The target was a bacterial phosphatidylethanolamine-binding protein, and the binder was a nanobody (VHH).

Target sequence: MFTINSPAVADGGELPEKYAEKNLVSPPLTWSNVPEGTKSLALAMTDPDLPEAFNFPRVFAHWLVYNISPDLQELPEGASPGRMPKGTEELNSDFVLFGSEAHKNHYAGPWPPDRSHRYVFTLYALKVEHLEIEGNADFVEFAKQVLPVTIDTTSLCVRYGPAGSPLPG

Starting nanobody: QVQLQESGGGLVQAGGSLRLSCAVSGIPADDYRSYWYRQAPGKQRELVAIIIDSDFTNYADSAKGRFTISRDNTKNTVYLQMDNLKPEDTAVYYCNANRGRRQYWGQGTQVTVSS

Predicted complex (target, then binder):
Amino acid sequence: MFTINSPAVADGGELPEKYAEKNLVSPPLTWSNVPEGTKSLALAMTDPDLPEAFNFPRVFAHWLVYNISPDLQELPEGASPGRMPKGTEELNSDFVLFGSEAHKNHYAGPWPPDRSHRYVFTLYALKVEHLEIEGNADFVEFAKQVLPVTIDTTSLCVRYGPAGSPLPG
Amino acid sequence: QVQLQESGGGLVQAGGSLRLSCAVSGIPADDYRSYWYRQAPGKQRELVAIIIDSDFTNYADSAKGRFTISRDNTKNTVYLQMDNLKPEDTAVYYCNANRGRRQYWGQGTQVTVSS
Repeated sequence: MFTINSPAVADGGELPEKYAEKNLVSPPLTWSNVPEGTKSLALAMTDPDLPEAFNFPRVFAHWLVYNISPDLQELPEGASPGRMPKGTEELNSDFVLFGSEAHKNHYAGPWPPDRSHRYVFTLYALKVEHLEIEGNADFVEFAKQVLPVTIDTTSLCVRYGPAGSPLPG
Repeated sequence: QVQLQESGGGLVQAGGSLRLSCAVSGIPADDYRSYWYRQAPGKQRELVAIIIDSDFTNYADSAKGRFTISRDNTKNTVYLQMDNLKPEDTAVYYCNANRGRRQYWGQGTQVTVSS
């Protein structure tokens, strides 16, 4: 079964603070049983839990990665920023939609404003060797390029947020 | 010790303006995210405005276009400028700082908007 894991956090577990907030350190990710015919991989980290009262995208992209070699079985801790495997490319996180230059073209860790949110890492097995995606593409454009060539996906869901904070309502 | 102290609340006529201040001590100005919440009597506390840095701000629909969140890093102070106030803006306003999975709250400042 095509499976993504992290040595730092179990599925449904709490992401260590090391990979969150101001810390620009991507978590280690490992995967196995990449489908036959896979010629590259793509990865997205998304937050579906943004507050509805604000003008956020319904799904907030924290990390968008493509052209990962099909021969790799991991992205090591801290691969983003600046240490991605050769040929691997990164797009802007959705922080750029709100003017943040500090989060261009690399991992942007969780820092939810209100409560614990889900953060979903989705690994896409692609039937093409290479994609050309515009550097200013958002998650919608990433998905438009990736999904038509996807053989299979696997996901790891983690949580992060303020400890013991009261929720609105 | 992290401390947040709100000030600048008071009684104001509808259509008026107030500027709330939140003086932060115990954490460096560039090391936390900050928020303004409010709570009206008998209602749930609601998030009103978000500031991550000077370039990332966002607002609840009820505040958008009337409220402006900002910060002065030299004073380690977060502000909420409230313009065109309405009676439904009457609430206790709370400053919040978020760092290291901890929420730090001020004591709140009362804003009362008379019709």

The site was built mostly from loops. On the target, it included an aromatic group (Phe54, Phe56 and the helical Phe95 and Phe98), the Trp111–Pro113 loop, the charged Glu14, Glu17, Glu21 and Lys22, and the stretch from Tyr160 to Ala163. Numbering runs sequentially along each chain and follows no antibody scheme. All structures and binding outcomes here were predicted from models, not measured.

A script chose the mutations, all in the nanobody, and each design was built on and compared with the current lead, initially the starting sequence.

The first design, p.Gly100Arg, changed a CDR3 glycine whose backbone hydrogen-bonded to target Glu21. It was predicted to bind better and became the current lead. Arg100 kept that bond and rested against target Glu17, while some neighboring contacts formed and others lapsed. A long, positive side chain probably suited this acidic patch, although no salt bridge appeared.

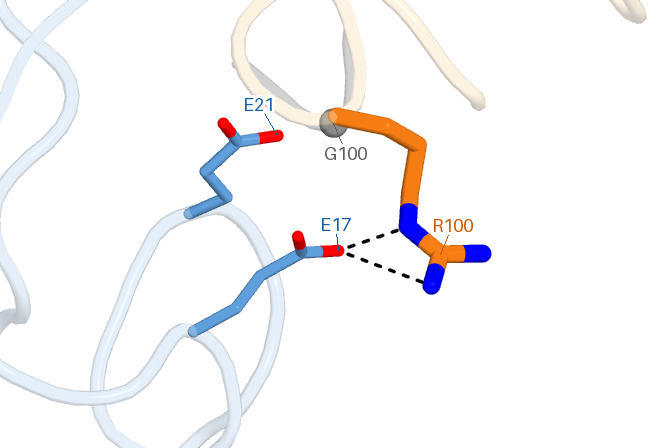
The p.Gly100Arg mutation beside target Glu17 and Glu21, with the old side chain in gray, the new one in orange and target residues in blue. Only one of the repeated predictions is pictured each time, with dashes for its possible hydrogen bonds; some don't hold up in repeat predictions, and the text doesn't count them.

In CDR2, p.Ile52Leu replaced an isoleucine that only grazed target Phe95. The result was a predicted loss. Leu52 packed against Phe95, but the nanobody's Phe56 lost contact with both that residue and the target's own Phe56. The two nanobody side chains may have competed for space.

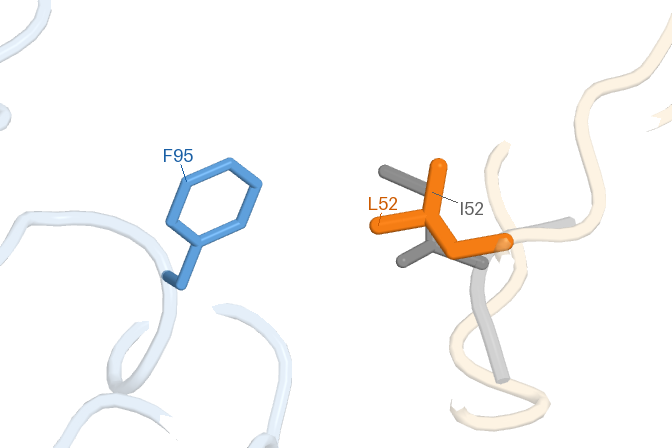
The p.Ile52Leu mutation with target Phe95.

Arg33 in CDR1 lay against target Trp111 and hydrogen-bonded to its backbone. Changing it by p.Arg33Ile was expected to hurt. Isoleucine kept the packing without the bond, and the backbone pairing of nanobody Arg101 with target Ala163 was among the other contacts lost. A branched, nonpolar side chain may have fitted this spot poorly.

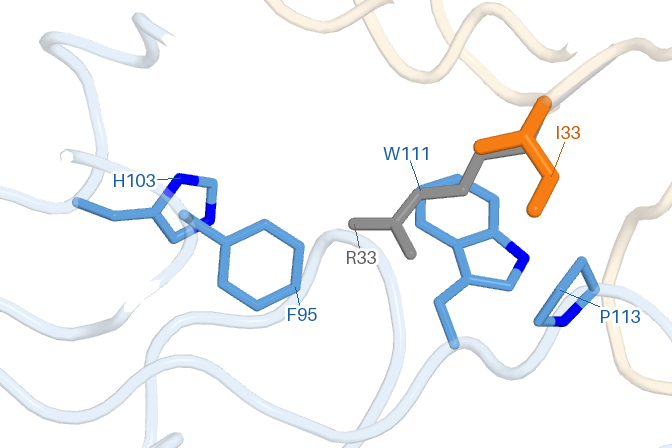
The p.Arg33Ile mutation with target Phe95, His103, Trp111 and Pro113.

The next design was p.Tyr32Arg/p.Arg101Gly. Tyr32 in CDR1 just brushed target Trp111. Arg101 in CDR3 formed a salt bridge with target Glu14, packed against Tyr160, Pro162 and Ala163, and hydrogen-bonded to Glu21, Gly161 and Ala163. The pair produced a large predicted loss. Arg32 remained peripheral, and Gly101 kept only the backbone bond to Glu21. Losing Arg101's network was the likelier cause, though neither mutation was tested alone.

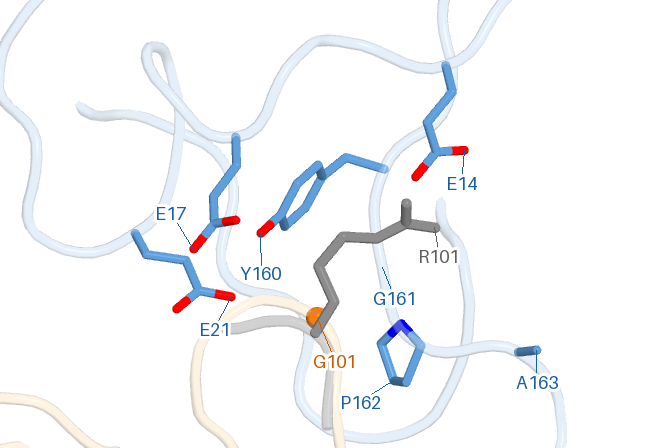
The p.Arg101Gly mutation with target Glu14, Glu17, Glu21 and Tyr160 through Ala163.

With p.Ser54Thr, the change fell on a CDR2 serine that had no lasting contact with the target. Predicted binding was about the same, and the current lead stayed. Threonine made no steady contact either, so its extra methyl group probably had little to act on.

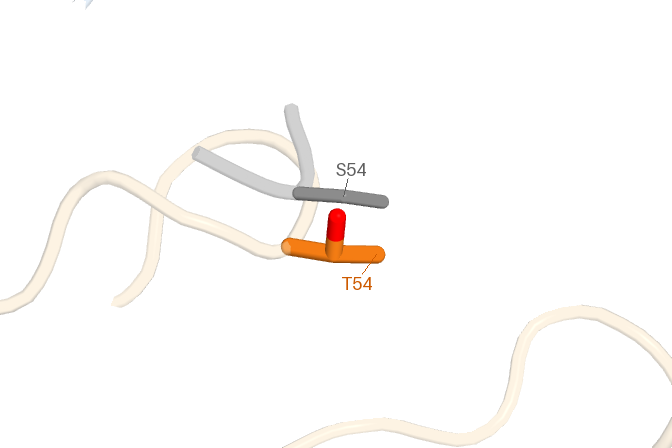
The p.Ser54Thr mutation, with no target residue near enough to be drawn.

Another design, p.Arg33Gln, returned to the arginine that packed on and hydrogen-bonded to target Trp111. It left predicted binding essentially unchanged and was not carried forward. Glutamine kept the packing and, like isoleucine, lacked the bond. Neither that bond nor the positive charge therefore seemed essential, and a flexible polar side chain was apparently enough.

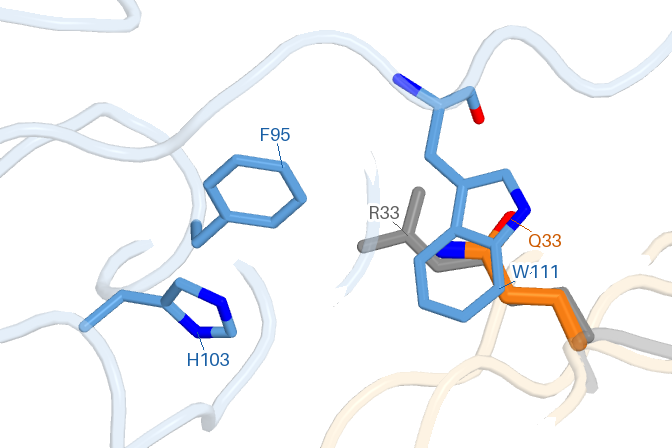
The p.Arg33Gln mutation with target Phe95, His103 and Trp111.

The same arginine beside target Trp111 was replaced in p.Arg33Val. This design was a poorer predicted binder. Valine still touched Trp111, while nanobody Asn98 lost its side-chain bond to it, but both things were also true with glutamine. The pattern suggested that position 33 tolerated long polar side chains better than nonpolar ones branching close to the backbone.

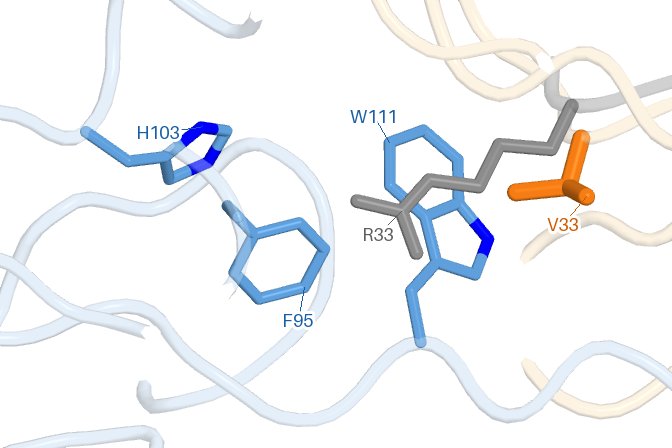
The p.Arg33Val mutation with target Phe95, His103 and Trp111.

In p.Asn58Ala/p.Arg99Tyr, one mutation altered a CDR2 asparagine lying against target Phe54 and Phe56, and the other a CDR3 arginine that hardly reached target Glu21. Together they were predicted to impair binding. Ala58 still touched both rings and Tyr99 remained marginal, but nanobody Phe56 lost contact with target Phe56. Looser aromatic packing may have contributed, though the loss could not be assigned to either mutation.

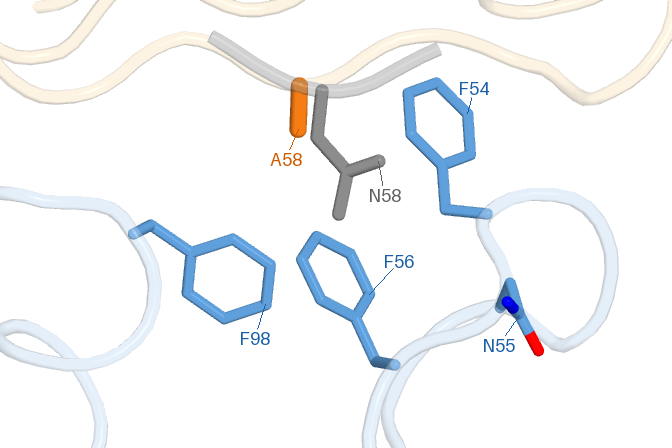
The p.Asn58Ala mutation with target Phe54, Asn55, Phe56 and Phe98.

A single mutation, p.Arg99Leu, then replaced that arginine at the fringe of target Glu21. It was predicted to be roughly neutral, so Arg99 stayed. Leucine was just as distant and no other contacts changed, suggesting that a positive charge was not required here.

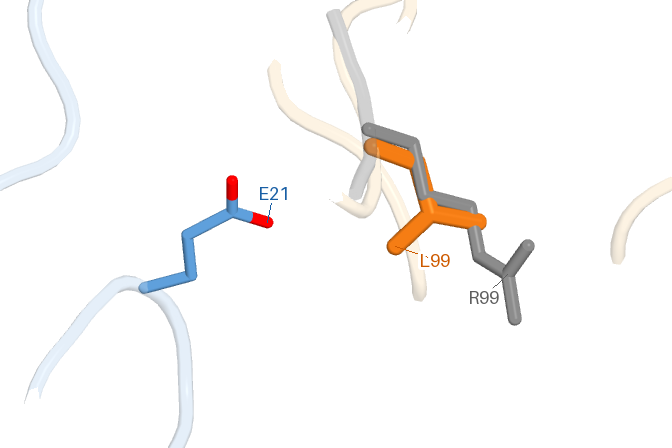
The p.Arg99Leu mutation with target Glu21.

Asn98 in CDR3 hydrogen-bonded to target Trp111 through both backbone and side chain, and also to the backbone of Pro112. The design carrying p.Asn98Asp was predicted to bind far worse. Aspartate still packed against and bonded to Trp111, but the Pro112 bond and its own backbone bond were gone, and its negative charge sat near target Glu21. Because the two side chains are almost the same shape, repulsion and the loss of the amide's hydrogen-bond donor were plausible causes.

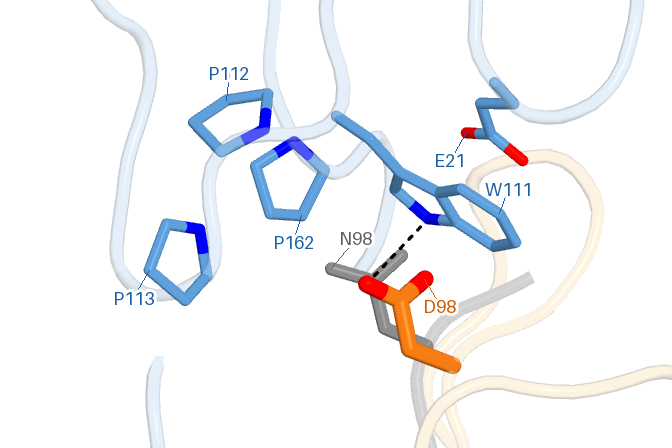
The p.Asn98Asp mutation with target Glu21, Trp111, Pro112, Pro113 and Pro162.

The mutation p.Tyr32Pro removed the CDR1 tyrosine that lightly touched target Trp111. It was expected to hurt binding. Proline made no steady contact, and neighboring nanobody Asp31 lost its salt bridge with target Lys22. Proline restricts the backbone, so it may have reshaped the loop that presented Asp31.

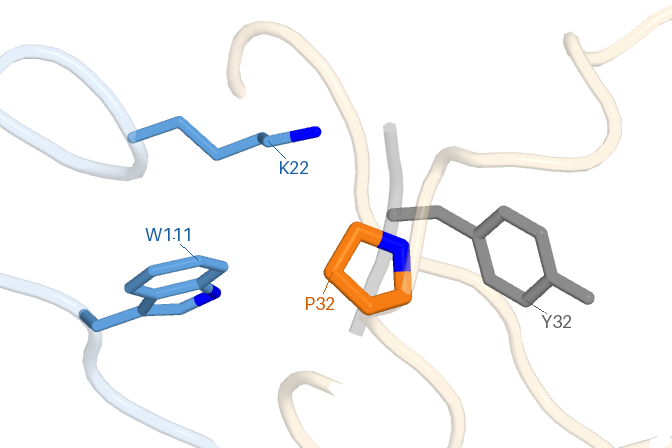
The p.Tyr32Pro mutation with target Lys22 and Trp111.

Next, p.Asn58Asp changed the CDR2 asparagine resting on target Phe54 and Phe56. The design was predicted to bind worse. Asp58 kept the Phe54 contact and gained a hydrogen bond to the backbone of target Asn55, but no longer packed on target Phe56. The new bond probably did not repay the lost packing and the cost of putting a charge beside aromatic rings.

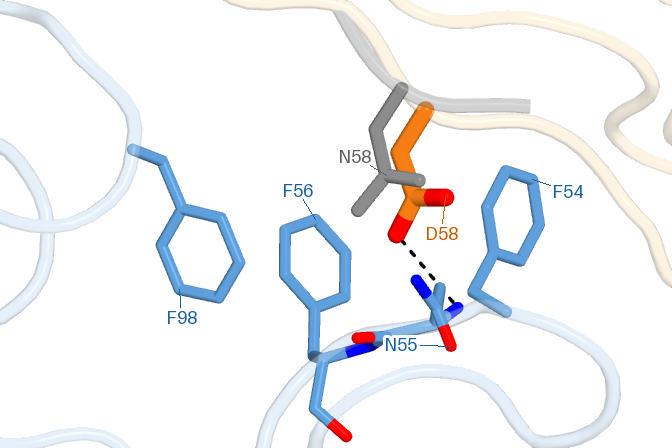
The p.Asn58Asp mutation with target Phe54, Asn55, Phe56 and Phe98.

In p.Arg99Lys, lysine replaced the arginine that barely reached target Glu21. A large predicted loss followed. The model could not place the nanobody reliably, so there were no trustworthy contacts to inspect. Since lysine kept the charge and leucine had been tolerated, interface chemistry offered no clear explanation.

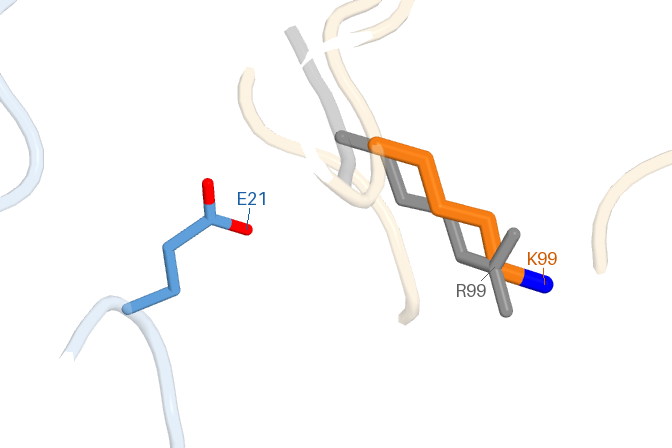
The p.Arg99Lys mutation with target Glu21.

The design p.Tyr32Phe/p.Arg99Gln altered two residues on the rim, the tyrosine near target Trp111 and the arginine near target Glu21. It was a much poorer predicted binder. Again no dependable binding arrangement emerged, leaving both the cause and each mutation's share unknown. Sparse contact evidently did not guarantee that a residue was safe to change.

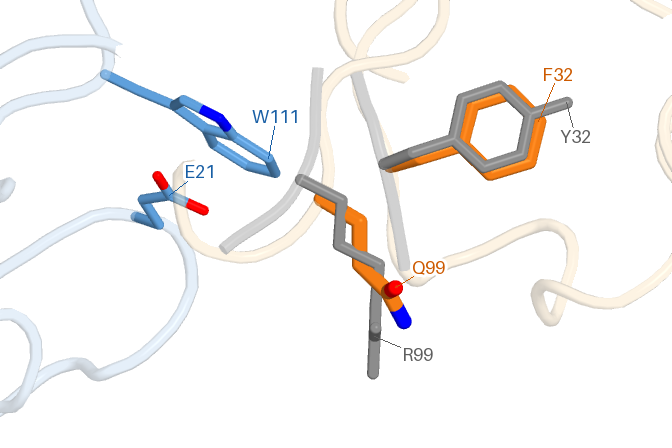
The p.Tyr32Phe/p.Arg99Gln mutations with target Glu21 and Trp111.

Two CDR2 residues changed in p.Ile52Leu/p.Phe56Gly. Ile52 grazed target Phe95, while the nanobody's Phe56 packed against target Phe56, Phe95, Phe98 and Ser100. The combination was predicted to improve binding, and both mutations entered the current lead. Gly56 made little contact, but Leu52 now packed on target Phe95 and Phe98, and nanobody Ile50 also reached Phe98. Nanobody Asp30 gained a salt bridge with target Lys22, while several hydrogen bonds lapsed, including that of Arg33 to Trp111.

Leu52 alone had been a predicted loss, so removing the bulky ring may have let the aliphatic side chains settle against the target's phenylalanines. Gly56 was never tested alone, however, and might have been sufficient by itself.

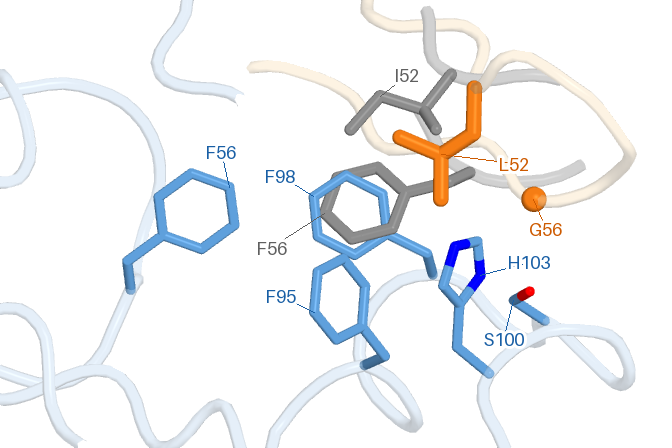
The p.Ile52Leu/p.Phe56Gly mutations with target Phe56, Phe95, Phe98, Ser100 and His103.

In CDR3, p.Asn98Gly removed an asparagine that, in this lead, bonded to target Trp111 through its backbone and also to the backbone of Pro112. This gave a predicted gain and became the current lead. Glycine kept the Trp111 bond and gave up the one to Pro112, while nanobody Gln103 exchanged a hydrogen bond to target Pro113 for packing against it. Glycine's small size and flexibility may have eased the loop's fit. The Pro112 bond thus looked dispensable, making charge the likelier problem with aspartate.

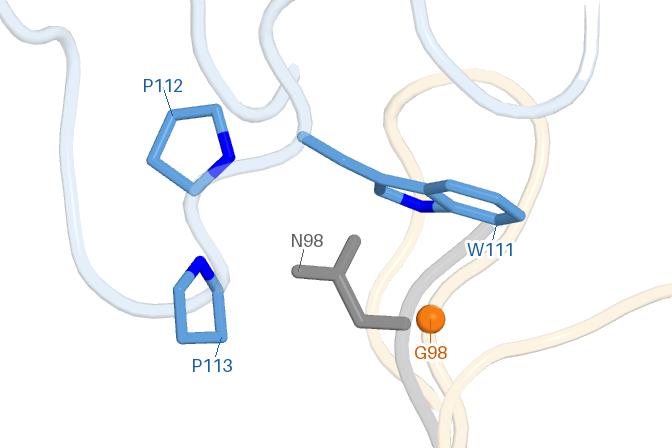
The p.Asn98Gly mutation with target Trp111, Pro112 and Pro113.

That lead was the best design overall. It carried p.Ile52Leu/p.Phe56Gly/p.Asn98Gly/p.Gly100Arg, had a confidently modeled interface, and was predicted to bind far better than the starting nanobody.

Final nanobody: QVQLQESGGGLVQAGGSLRLSCAVSGIPADDYRSYWYRQAPGKQRELVAIILDSDGTNYADSAKGRFTISRDNTKNTVYLQMDNLKPEDTAVYYCNAGRRRRQYWGQGTQVTVSS

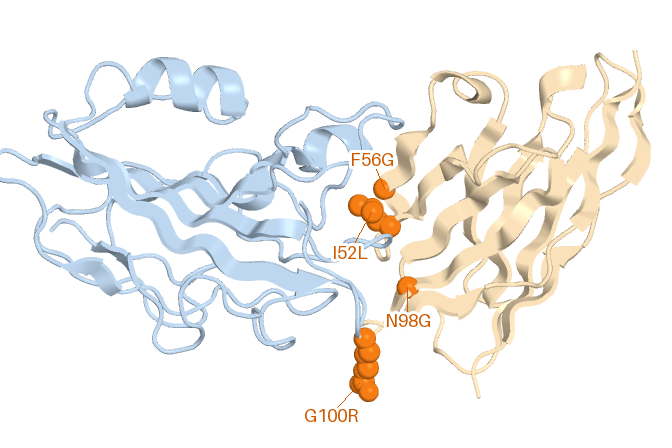
The whole final complex, with the target in pale blue, the nanobody in pale orange and side chains that differ from the start as orange spheres.

Against the target's acidic patch, the predictions favored arginine at nanobody positions 100 and 101. Arg100 lay along Glu17, and Arg101 linked Glu14 to the Tyr160–Ala163 stretch. Against the target's phenylalanines, they favored the aliphatic Ile50 and Leu52, the latter only when accompanied by Gly56, and a neutral asparagine at 58. Around the Trp111–Pro113 loop, they favored a long polar side chain at nanobody position 33 and glycine at 98, which kept its backbone hydrogen bond. Nanobody Leu47 on target Phe54, Tyr35 and Gln103 on Pro113, and Asp31 paired with Lys22 also supported the modeled interface, but were never varied.

The predictions argued against aspartate at nanobody positions 58 and 98, isoleucine or valine at 33, proline at 32 and lysine at 99, and probably against removing the side chain of Arg101. Overall, they favored positive charge facing the target's glutamates and uncrowded, uncharged packing against its aromatic rings.